# Reading a minibinder interface on a Pseudomonas DNA-binding protein, one mutation at a time

Target, a DNA-binding protein from Pseudomonas (possibly one domain of it): MSIQDGFAAALRWIRVTKELTQKDVSGTVAASHVSQLEAGKTSPTVKVAGDLALALGLSPSALLAAAAASDLGATPRAVLMQAIDDLERLGLIDMVPPASAQSTDSPHPTSARAALTRSQVQELKKRGLTQVQVARDLGVPRSTVQRHWR

Starting binder, a 92-residue minibinder: SSEELRRELFEVLLEVLSDVKKDDPELLEDPETAKRILETGLEIYEEVVAVAIARGMEIEEAKNQLRTMLFDAIYEAHIEFQERQRRRRRRQ

Computed backbone of the complex, before any changes:
Amino acid sequence: MSIQDGFAAALRWIRVTKELTQKDVSGTVAASHVSQLEAGKTSPTVKVAGDLALALGLSPSALLAAAAASDLGATPRAVLMQAIDDLERLGLIDMVPPASAQSTDSPHPTSARAALTRSQVQELKKRGLTQVQVARDLGVPRSTVQRHWR
Amino acid sequence: SSEELRRELFEVLLEVLSDVKKDDPELLEDPETAKRILETGLEIYEEVVAVAIARGMEIEEAKNQLRTMLFDAIYEAHIEFQERQRRRRRRQ
């Protein structure tokens, strides 16, 4: 009923499907840790989830999609399609994220803010919104929207 | 009560250490790794007890947080253990 339970189920499901033991997928992640994760007794950190995905021969996104699918009672395909839609609505699907959180800490980084704003404006334009509606939706001046309208 | 919370969380610490001994005995057979796991584990236990009391946490939430923090510490200790083993093999 939680994402923690979904992760436990997905981890066991994929491991068993690949005919691997809990020890086979351990390594940096201790076998006792794998056992407790599959029992739903604890949550993985991001780095633990990544290490387990690697041990399973998967991208971290694949393992996490299966976890979310189990939690939601949906297919991993449906989960991944929703994730694509989510990032498209934010205008981020085609942008390369910053390499670290520290590189984006400026309140007014001119080029980074402009690139994000352009992506958001273009996404809403594609959805059929007018410049006035886009300015209202994004909380920016219409002149800002106009700069990015092309 | 606070005494009951301390006891139940301590039982979780012992359960985790017992599971490590059973399933990952090599981590506790290495003295440096064992020392790190035990010392850090006790520090984490005391921190979670203090936070749980201060925030009035439900016992099952506190247990989940304790297990999460304990296994994160074990994960870091395991990385250092594996690096020490690699260095020893290269020198031999």
């Amino acid at each position: 009923m939680s994402i923690q339970d979904g992760f436990a189920a997905a981890l066991r499901w994929i491991r068993v499907t690949k005919e691997l033991t809990q020890k086979d997928v351990s390594g940096t992640v201790a076998a006792s840790h794998v056992s407790q994760l599959e029992a739903g007794k604890t949550s993985p950190t991001v780095k633990v989830a990544g290490d387990l995905a690697l041990a399973l021969g998967l991208s971290p996104s694949a393992l996490l999609a299966a976890a979310a699918a189990s939690d939601l009672g949906a297919t991993p395909r449906a989960v991944l399609m929703q994730a694509i839609d989510d990032l498209e609505r934010l205008g981020l699907i085609d942008m390369v994220p910053p390499a670290s959180a520290q590189s984006t800490d400026s309140p007014h980084p001119t080029s980074a803010r402009a690139a994000l704003t352009r992506s958001q404006v273009q996404e809403l334009k594609k959805r059929g919104l007018t410049q006035v509606q886009v300015a209202r939706d994004l909380g920016v001046p219409r002149s800002t929207v106009q700069r990015h309208w092309r | 009560s606070s005494e009951e919370l301390r006891r139940e969380l301590f039982e979780v610490l012992l359960e985790v250490l017992s599971d490590v001994k059973k399933d990952d005995p090599e981590l506790l057979e290495d003295p440096e790794t064992a020392k790190r796991i035990l010392e850090t584990g006790l520090e984490i236990y005391e921190e979670v007890v203090a936070v749980a009391i201060a925030r009035g946490m439900e016992i099952e939430e506190a247990k989940n947080q304790l297990r999460t923090m304990l296994f994160d510490a074990i994960y870091e200790a395991h990385i250092e253990f594996q690096e020490r083993q690699r260095r020893r093999r290269r020198r031999q």

The site on the target has two parts. One is a loop and the helix start after it, running from G27 through T28, V29 and A30 to A31, S32, H33 and Q36. The other is the stretch G40, K41, T42, S43 and T45, leading into a helix that shows K47, V48 and D51. It is a mostly polar surface with small nonpolar patches.

The starting binder covers it with two elements. Helix 1 and the loop after it bring E15 (salt bridge to target K41), D19 (H-bond to target Q36), D23 and D24. Helix 4 brings N64, R67, T68, F71, D72, Y75, E76, H78, I79 and Q82.

Every structure and every effect on binding below comes from computation, and nothing here has been measured in a lab. Each candidate is compared with the parent sequence, meaning the best design so far.

## 1. F71->Y

The F71->Y variant is predicted to bind the target less tightly than the parent sequence, which stays as it was. F71 sits on helix 4 and packs on target S32, H33 and Q36. Y71 keeps all three contacts, so the ring itself is not displaced. The losses are elsewhere: binder D23 no longer packs on A31, and the Q82 side chain drops its H-bond to the backbone of G27. Those two losses are the likelier reason for the drop, though that is an inference.

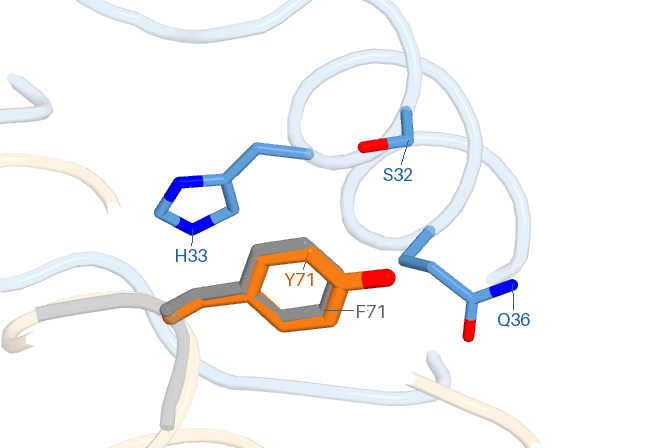
F71->Y on the binder, with the old side chain in gray, the new one in orange and target residues S32, H33 and Q36 in blue. Each close-up shows one of several predicted models, with close polar atoms joined by dashes; some don't hold up in repeat predictions, and the text doesn't count them.

## 2. D19->E + D24->Q + D72->E

Here is the call for D19->E + D24->Q + D72->E: predicted binding is far down, and the parent sequence is kept. In the parent, D19 H-bonds to target Q36, and D72 packs on T45. D24, in the loop after helix 1, does the most: it packs on A30 and A31, and its side chain H-bonds to the backbone of A31 and S32 and to the S32 side chain. The model finds no reliable placement for the variant, so its new contacts can't be read. Losing the negative charge at 24 may hurt, but three mutations came together and none can be singled out.

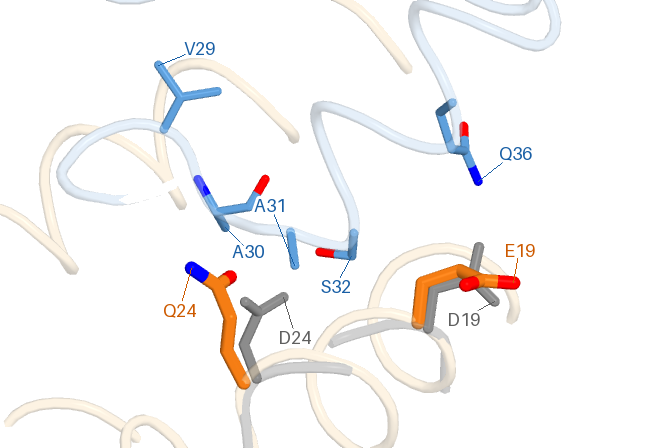
D24->Q and D19->E, laid onto the earlier design's pose, near target residues V29, A30, A31, S32 and Q36.

## 3. D24->E

D24->E in the binder: likely a poorer binder than the parent sequence, so D24 stays. E24 still packs on target A30 but loses A31 and all the H-bonds to A31 and S32. Its neighbors shift too. D23 picks up H-bonds to S32, both backbone and side chain, and D19 now packs on S32. In exchange, D19 loses its H-bond to Q36, E15 its salt bridge with K41, and D23 its packing on A31. Glutamate has the same charge as aspartate and is simply longer, so the extra length is the probable culprit.

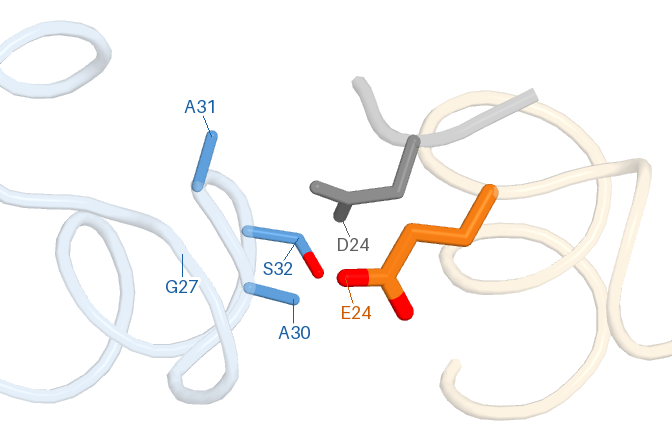
D24->E in the binder loop, with target residues G27, A30, A31 and S32.

## 4. F71->M

Owing to F71->M, the modelled complex weakens, and the parent sequence carries on unchanged. F71 lies flat against nothing more exotic than S32, H33 and Q36 of the target, yet with methionine there the model no longer settles on a dependable pose. Methionine is nonpolar like phenylalanine but flexible and without a ring. The inference is that this spot needs an aromatic side chain, not just a greasy one.

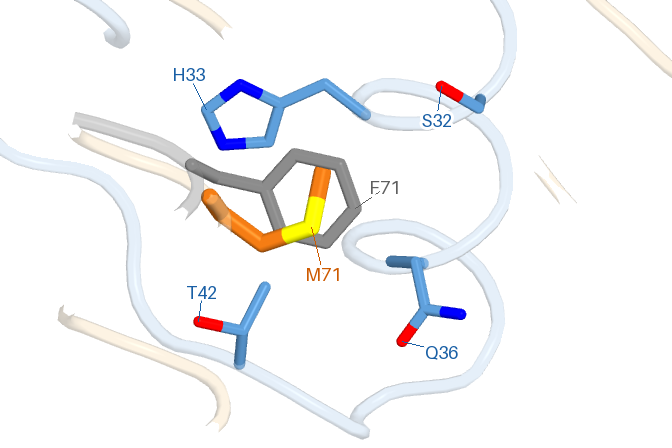
F71->M on helix 4 of the binder, with target residues S32, H33, Q36 and T42.

## 5. E15->W + D24->N + N64->Q

The variant carrying E15->W + D24->N + N64->Q is predicted to bind the target much less tightly than the parent sequence, which is retained. Before the change, E15 forms a salt bridge with target K41, D24 holds the A30 to S32 stretch, and N64 H-bonds to Q4. Afterward the complex has no pose worth trusting. Two of the three mutations remove a negative charge, and one of those charges faced a lysine, which may matter. The trio doesn't reveal which change does the damage.

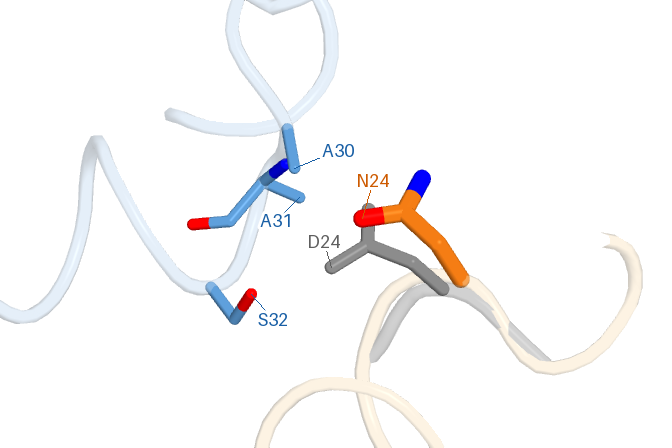
D24->N, laid onto the earlier design's pose, near target residues A30, A31 and S32.

## 6. Y75->F

Here is the call for Y75->F: predicted binding is down, and Y75 stays in the parent sequence. Y75 is a central residue on helix 4. It packs on target T28, V29, K47, V48 and D51, and it also H-bonds to D51. Phenylalanine keeps the ring but has no hydroxyl, so that H-bond cannot form, and the model loses confidence in the whole arrangement. The likely lesson is that the hydroxyl matters here as well as the ring.

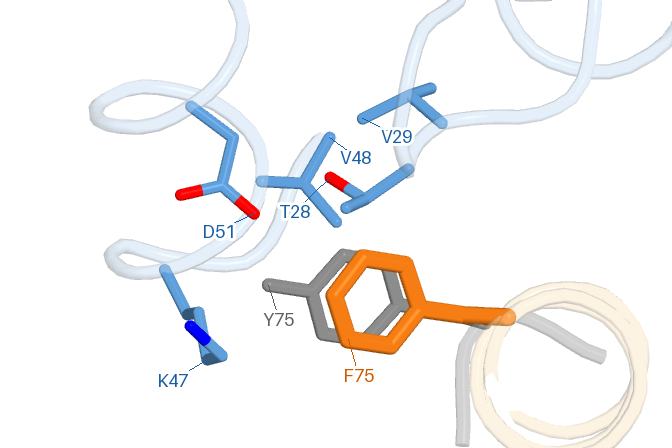
Y75->F on the binder, with target residues T28, V29, K47, V48 and D51.

## 7. N64->F

N64->F in the binder: likely a better binder than the parent sequence, so F64 is carried forward. N64, near the start of helix 4, made a single H-bond to target Q4. F64 gives that up and packs on K41, T42 and S43 instead. The salt bridge between binder E15 and K41 also disappears. The inference is that broad contact from an aromatic ring is worth more here than the two polar contacts it replaces.

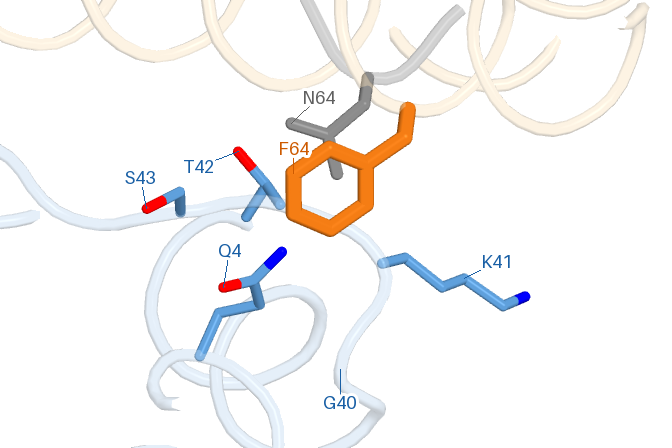
N64->F on the binder, with target residues Q4, G40, K41, T42 and S43.

## 8. E26->Y + D72->E + H78->N

Owing to E26->Y + D72->E + H78->N, the modelled complex strengthens, and all three mutations join F64 in the parent sequence. Residue 26, on helix 2, is peripheral: E26 only grazes target K23, and Y26 only grazes A30. At 72, aspartate had marginal contact with T45, while the longer glutamate packs on it. At 78, histidine packed on T28 and A30 and H-bonded to the T28 backbone. Asparagine gives up the packing, but its side chain H-bonds to the backbone of both G27 and T28. Better reach at 72 and the extra H-bond at 78 are plausible reasons, but the gain belongs to the set. D72->E also appeared in the failed trio of candidate 2, so its effect alone is unknown.

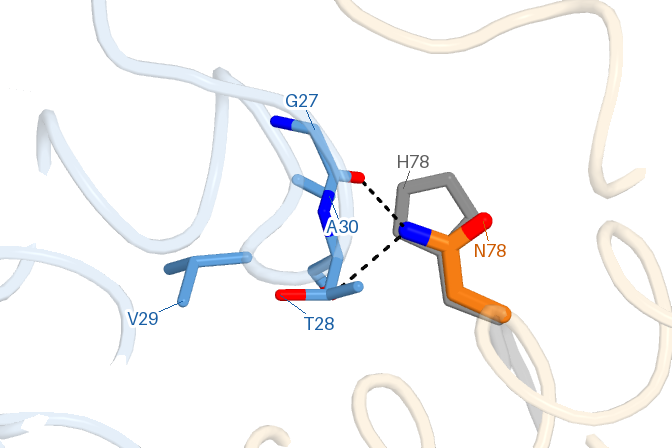
H78->N on the binder, with target residues G27, T28, V29 and A30.

## 9. I79->H

The I79->H variant is predicted to bind the target less tightly than the parent sequence, and I79 stays. Isoleucine 79 sits on helix 4 and packs on target T28. Histidine packs on T28 as well, so the contacts alone don't account for the drop. A reasonable inference is that swapping a nonpolar side chain for a polar one makes that same contact less favorable.

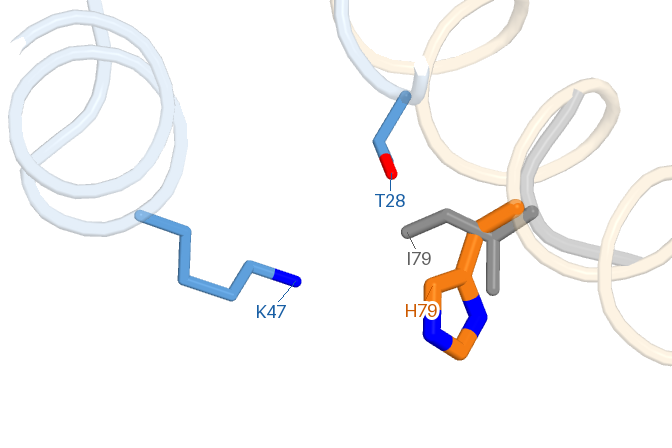
I79->H on the binder, with target residues T28 and K47.

## 10. D24->E

Here is the call for D24->E, now on the improved parent sequence: predicted binding is far down, and D24 is kept again. This time E24 reproduces every contact of D24: packing on target A30 and A31, H-bonds to the backbone of A31 and S32, and the H-bond to the S32 side chain. Binder R67 even gains packing on T42. The contacts therefore don't explain the result. Extra length is still the only obvious difference, and it is a suspect rather than a demonstrated cause.

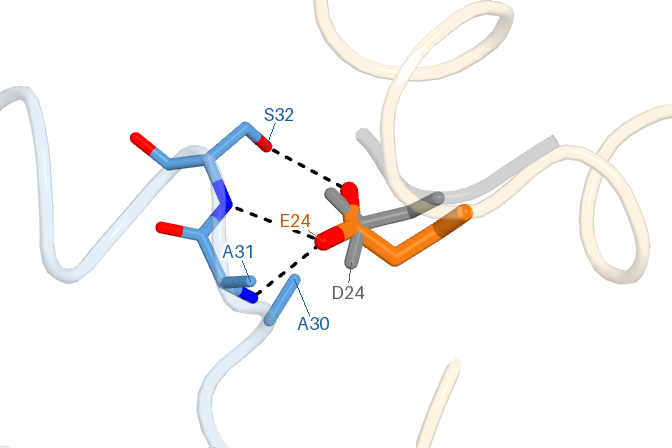
D24->E in the binder loop, with target residues A30, A31 and S32.

## 11. E58->S + F71->W + F81->R

E58->S + F71->W + F81->R in the binder: likely on par with the parent sequence, which is not replaced. Residues 58 and 81 have no steady contact with the target before or after. At 71, tryptophan packs on S32, H33, Q36 and T42, exactly as phenylalanine does in this parent. Around it, T68 gains an H-bond to T42, and Q82 trades its H-bond to the G27 backbone for one to T28. A second aromatic side chain seems tolerated at 71, although the other two mutations could be masking a small effect.

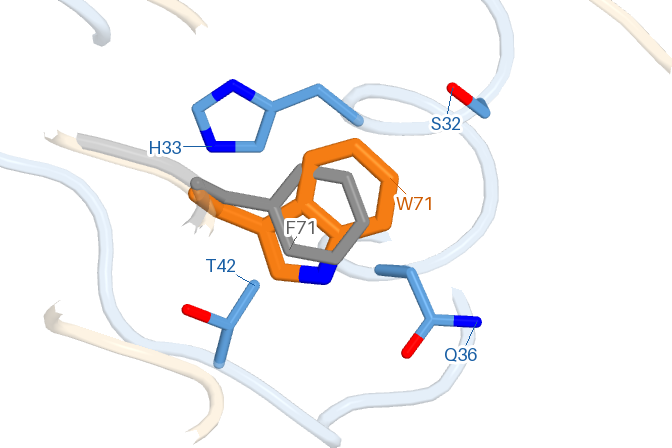
F71->W on the binder, with target residues S32, H33, Q36 and T42.

## 12. D24->T

Owing to D24->T, the modelled complex weakens greatly, and the parent sequence keeps its aspartate. T24 only brushes target A30, and all the H-bonds from position 24 to A31 and S32 are gone. D23 steps in with H-bonds to the S32 backbone and side chain, and D19 packs on S32, but Q82 loses its H-bond to the G27 backbone. Threonine can H-bond but carries no charge, so the inference is that the neighbors can't make up for the missing carboxylate.

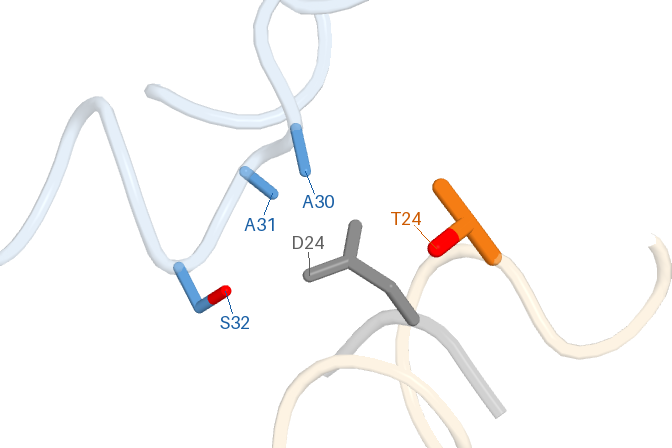
D24->T in the binder loop, with target residues A30, A31 and S32.

## 13. F64->W

The F64->W variant is predicted to bind the target less tightly than the parent sequence, so F64 remains. On paper W64 does more: it packs on K41, T42 and S43 as before, adds packing on Q4, and H-bonds to Q4. D23 also packs on A31, and T68 gains an H-bond to T42. More contacts, then, with a poorer prediction, and the contacts don't say why. Tryptophan is bulkier than phenylalanine, and that bulk may carry a cost.

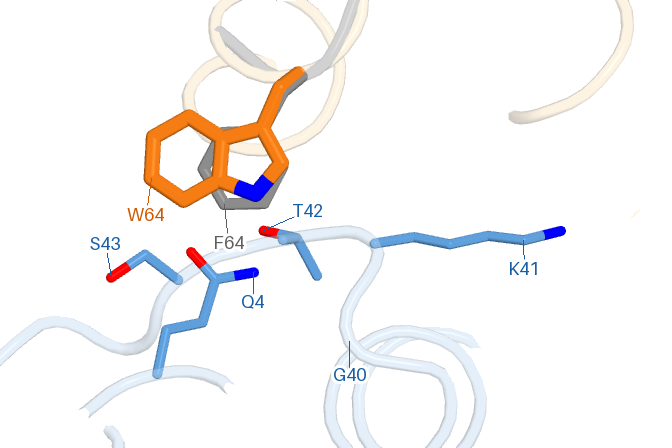
F64->W on the binder, with target residues Q4, G40, K41, T42 and S43.

## 14. D24->N + F71->M + E72->R

Here is the call for D24->N + F71->M + E72->R: predicted binding is far down, and none of the three is kept. They replace the loop aspartate that holds A31 and S32, the ring on S32, H33, Q36 and T42, and the glutamate packed on T45. No credible pose comes out. F71->M was already unfavorable alone in the earlier parent, so it may well contribute here, but the shares of the other two can't be separated.

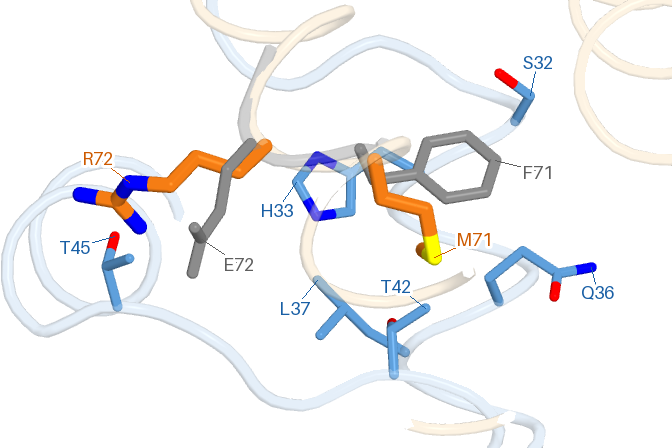
F71->M and E72->R, laid onto the earlier design's pose, near target residues S32, H33, Q36, L37, T42 and T45.

## 15. Y26->I + F64->Y + I79->D

Y26->I + F64->Y + I79->D in the binder: likely a far poorer binder than the parent sequence, which is unchanged. The modelled contacts look healthy. Y64 keeps its packing on K41, T42 and S43 and adds a side-chain H-bond to the S43 backbone. D79 still packs on T28, R67 gains T42 and N78 gains packing on T28. Only the slight touch of Y26 on A30 is lost. Contacts don't explain the fall. A charge replacing the nonpolar I79 is one possible reason, but the set can't prove it.

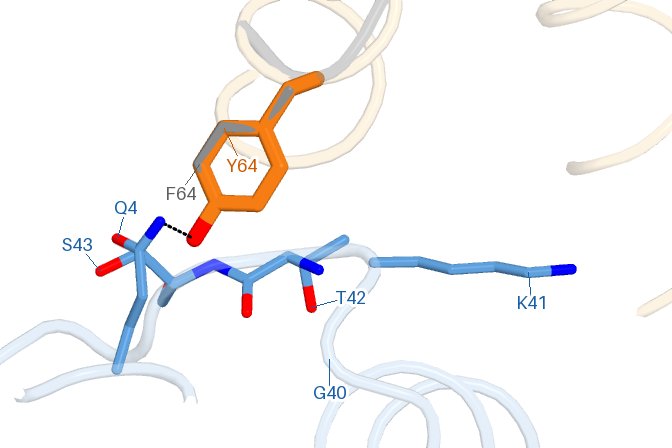
F64->Y on the binder, with target residues Q4, G40, K41, T42 and S43.

## 16. F71->Y

Owing to F71->Y, tried now on the improved parent sequence, the modelled complex stays about as strong as before, and F71 is kept. Y71 packs on the same four target residues as F71: S32, H33, Q36 and T42. Unlike in candidate 1, no contact is lost elsewhere, which fits the idea that the earlier drop came from those side losses rather than from the hydroxyl itself.

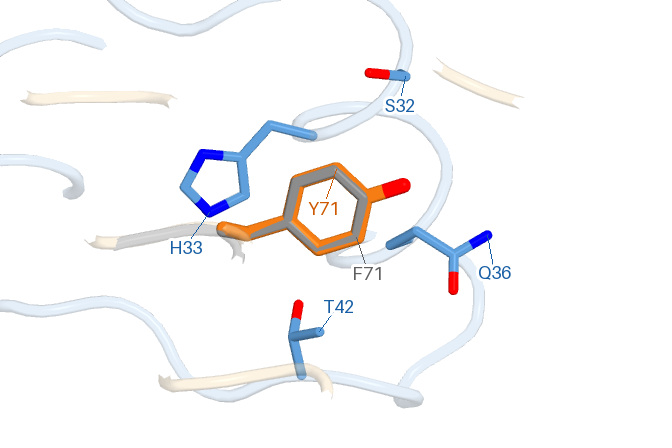
F71->Y on the binder, with target residues S32, H33, Q36 and T42.

## 17. L27->A + F64->L + R67->N

The variant with L27->A + F64->L + R67->N is predicted to bind the target much less tightly than the parent sequence, which stands. L27 has slight contact with A30, and R67 has slight contact with Q36, K41 and T42. F64 is the substantial one, packed on K41, T42 and S43. The model can't place the variant with any certainty. All three new side chains are smaller, so lost contact area is a fair guess, with no way to divide the blame.

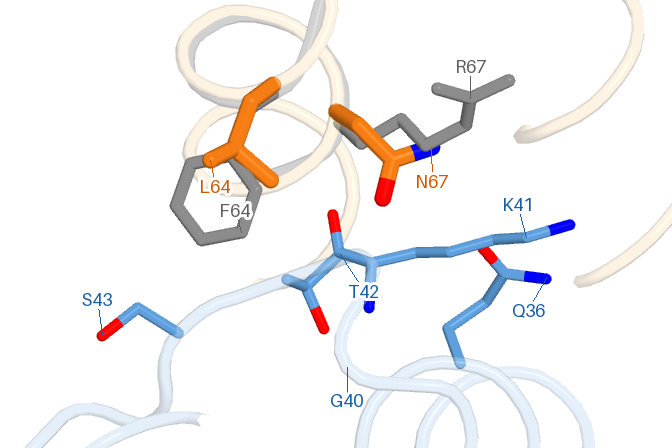
F64->L and R67->N, laid onto the earlier design's pose, near target residues Q36, G40, K41, T42 and S43.

## 18. F71->L + E72->P + I79->F

Here is the call for F71->L + E72->P + I79->F: predicted binding is far down, and the parent sequence holds. The parent has F71 on S32, H33, Q36 and T42, E72 on T45, and I79 on T28. The variant yields no pose to rely on. Proline disfavors a regular helix, and 72 lies within helix 4, which carries most of the interface, so it is a strong suspect. Leucine also removes the ring at 71, and the two can't be told apart here.

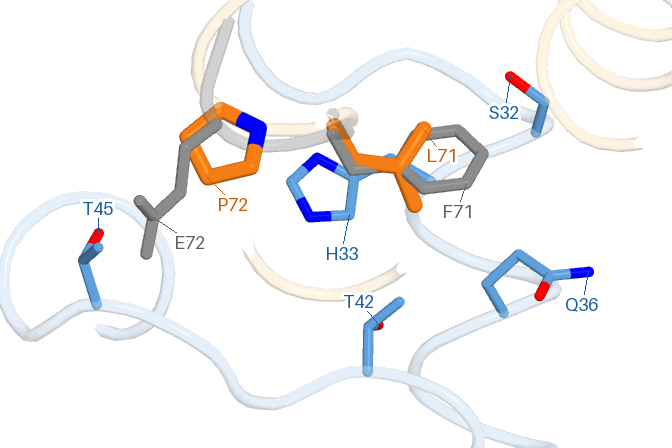
F71->L and E72->P, laid onto the earlier design's pose, near target residues S32, H33, Q36, T42 and T45.

## The best sequence

The overall best is the parent sequence as it stood after candidate 8: the starting binder plus E26->Y, N64->F, D72->E and H78->N. It is predicted to bind far better than the start, with a confidently modelled interface.

Final binder: SSEELRRELFEVLLEVLSDVKKDDPYLLEDPETAKRILETGLEIYEEVVAVAIARGMEIEEAKFQLRTMLFEAIYEANIEFQERQRRRRRRQ

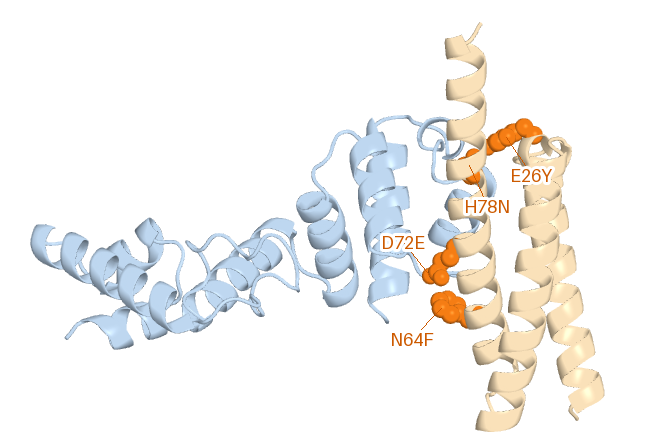
The whole final complex, with the target in pale blue, the binder in pale orange and the side chains that differ from the start as orange spheres.

## What this target wants from a binder

The predictions favor an aspartate at 24, facing target A30, A31 and S32. Glutamate and threonine each look worse alone, and asparagine and glutamine appear only in sets that fail. Keep both the charge and the short length.

At 71, facing S32, H33, Q36 and T42, they favor an aromatic ring. Phenylalanine is the safe choice, with tyrosine and probably tryptophan about equal in the improved parent. Avoid methionine, and be wary of leucine, which was tried only in a set.

At 64, over K41, T42 and S43, phenylalanine is favored over asparagine and tryptophan. Tyrosine and leucine were never tested there alone.

At 75, keep tyrosine, for its ring against T28, V29, K47 and V48 and its H-bond to D51. At 79, a nonpolar isoleucine on T28 looks better than histidine.

Polar side chains at 78 and 82 suit the exposed backbone of G27 and T28, and glutamate at 72 suits T45, though the changes at 72 and 78 were credited only as part of a set. Avoid proline inside helix 4 as a matter of general caution.

Finally, don't just count contacts. Several candidates here keep or add them and are still predicted to bind worse.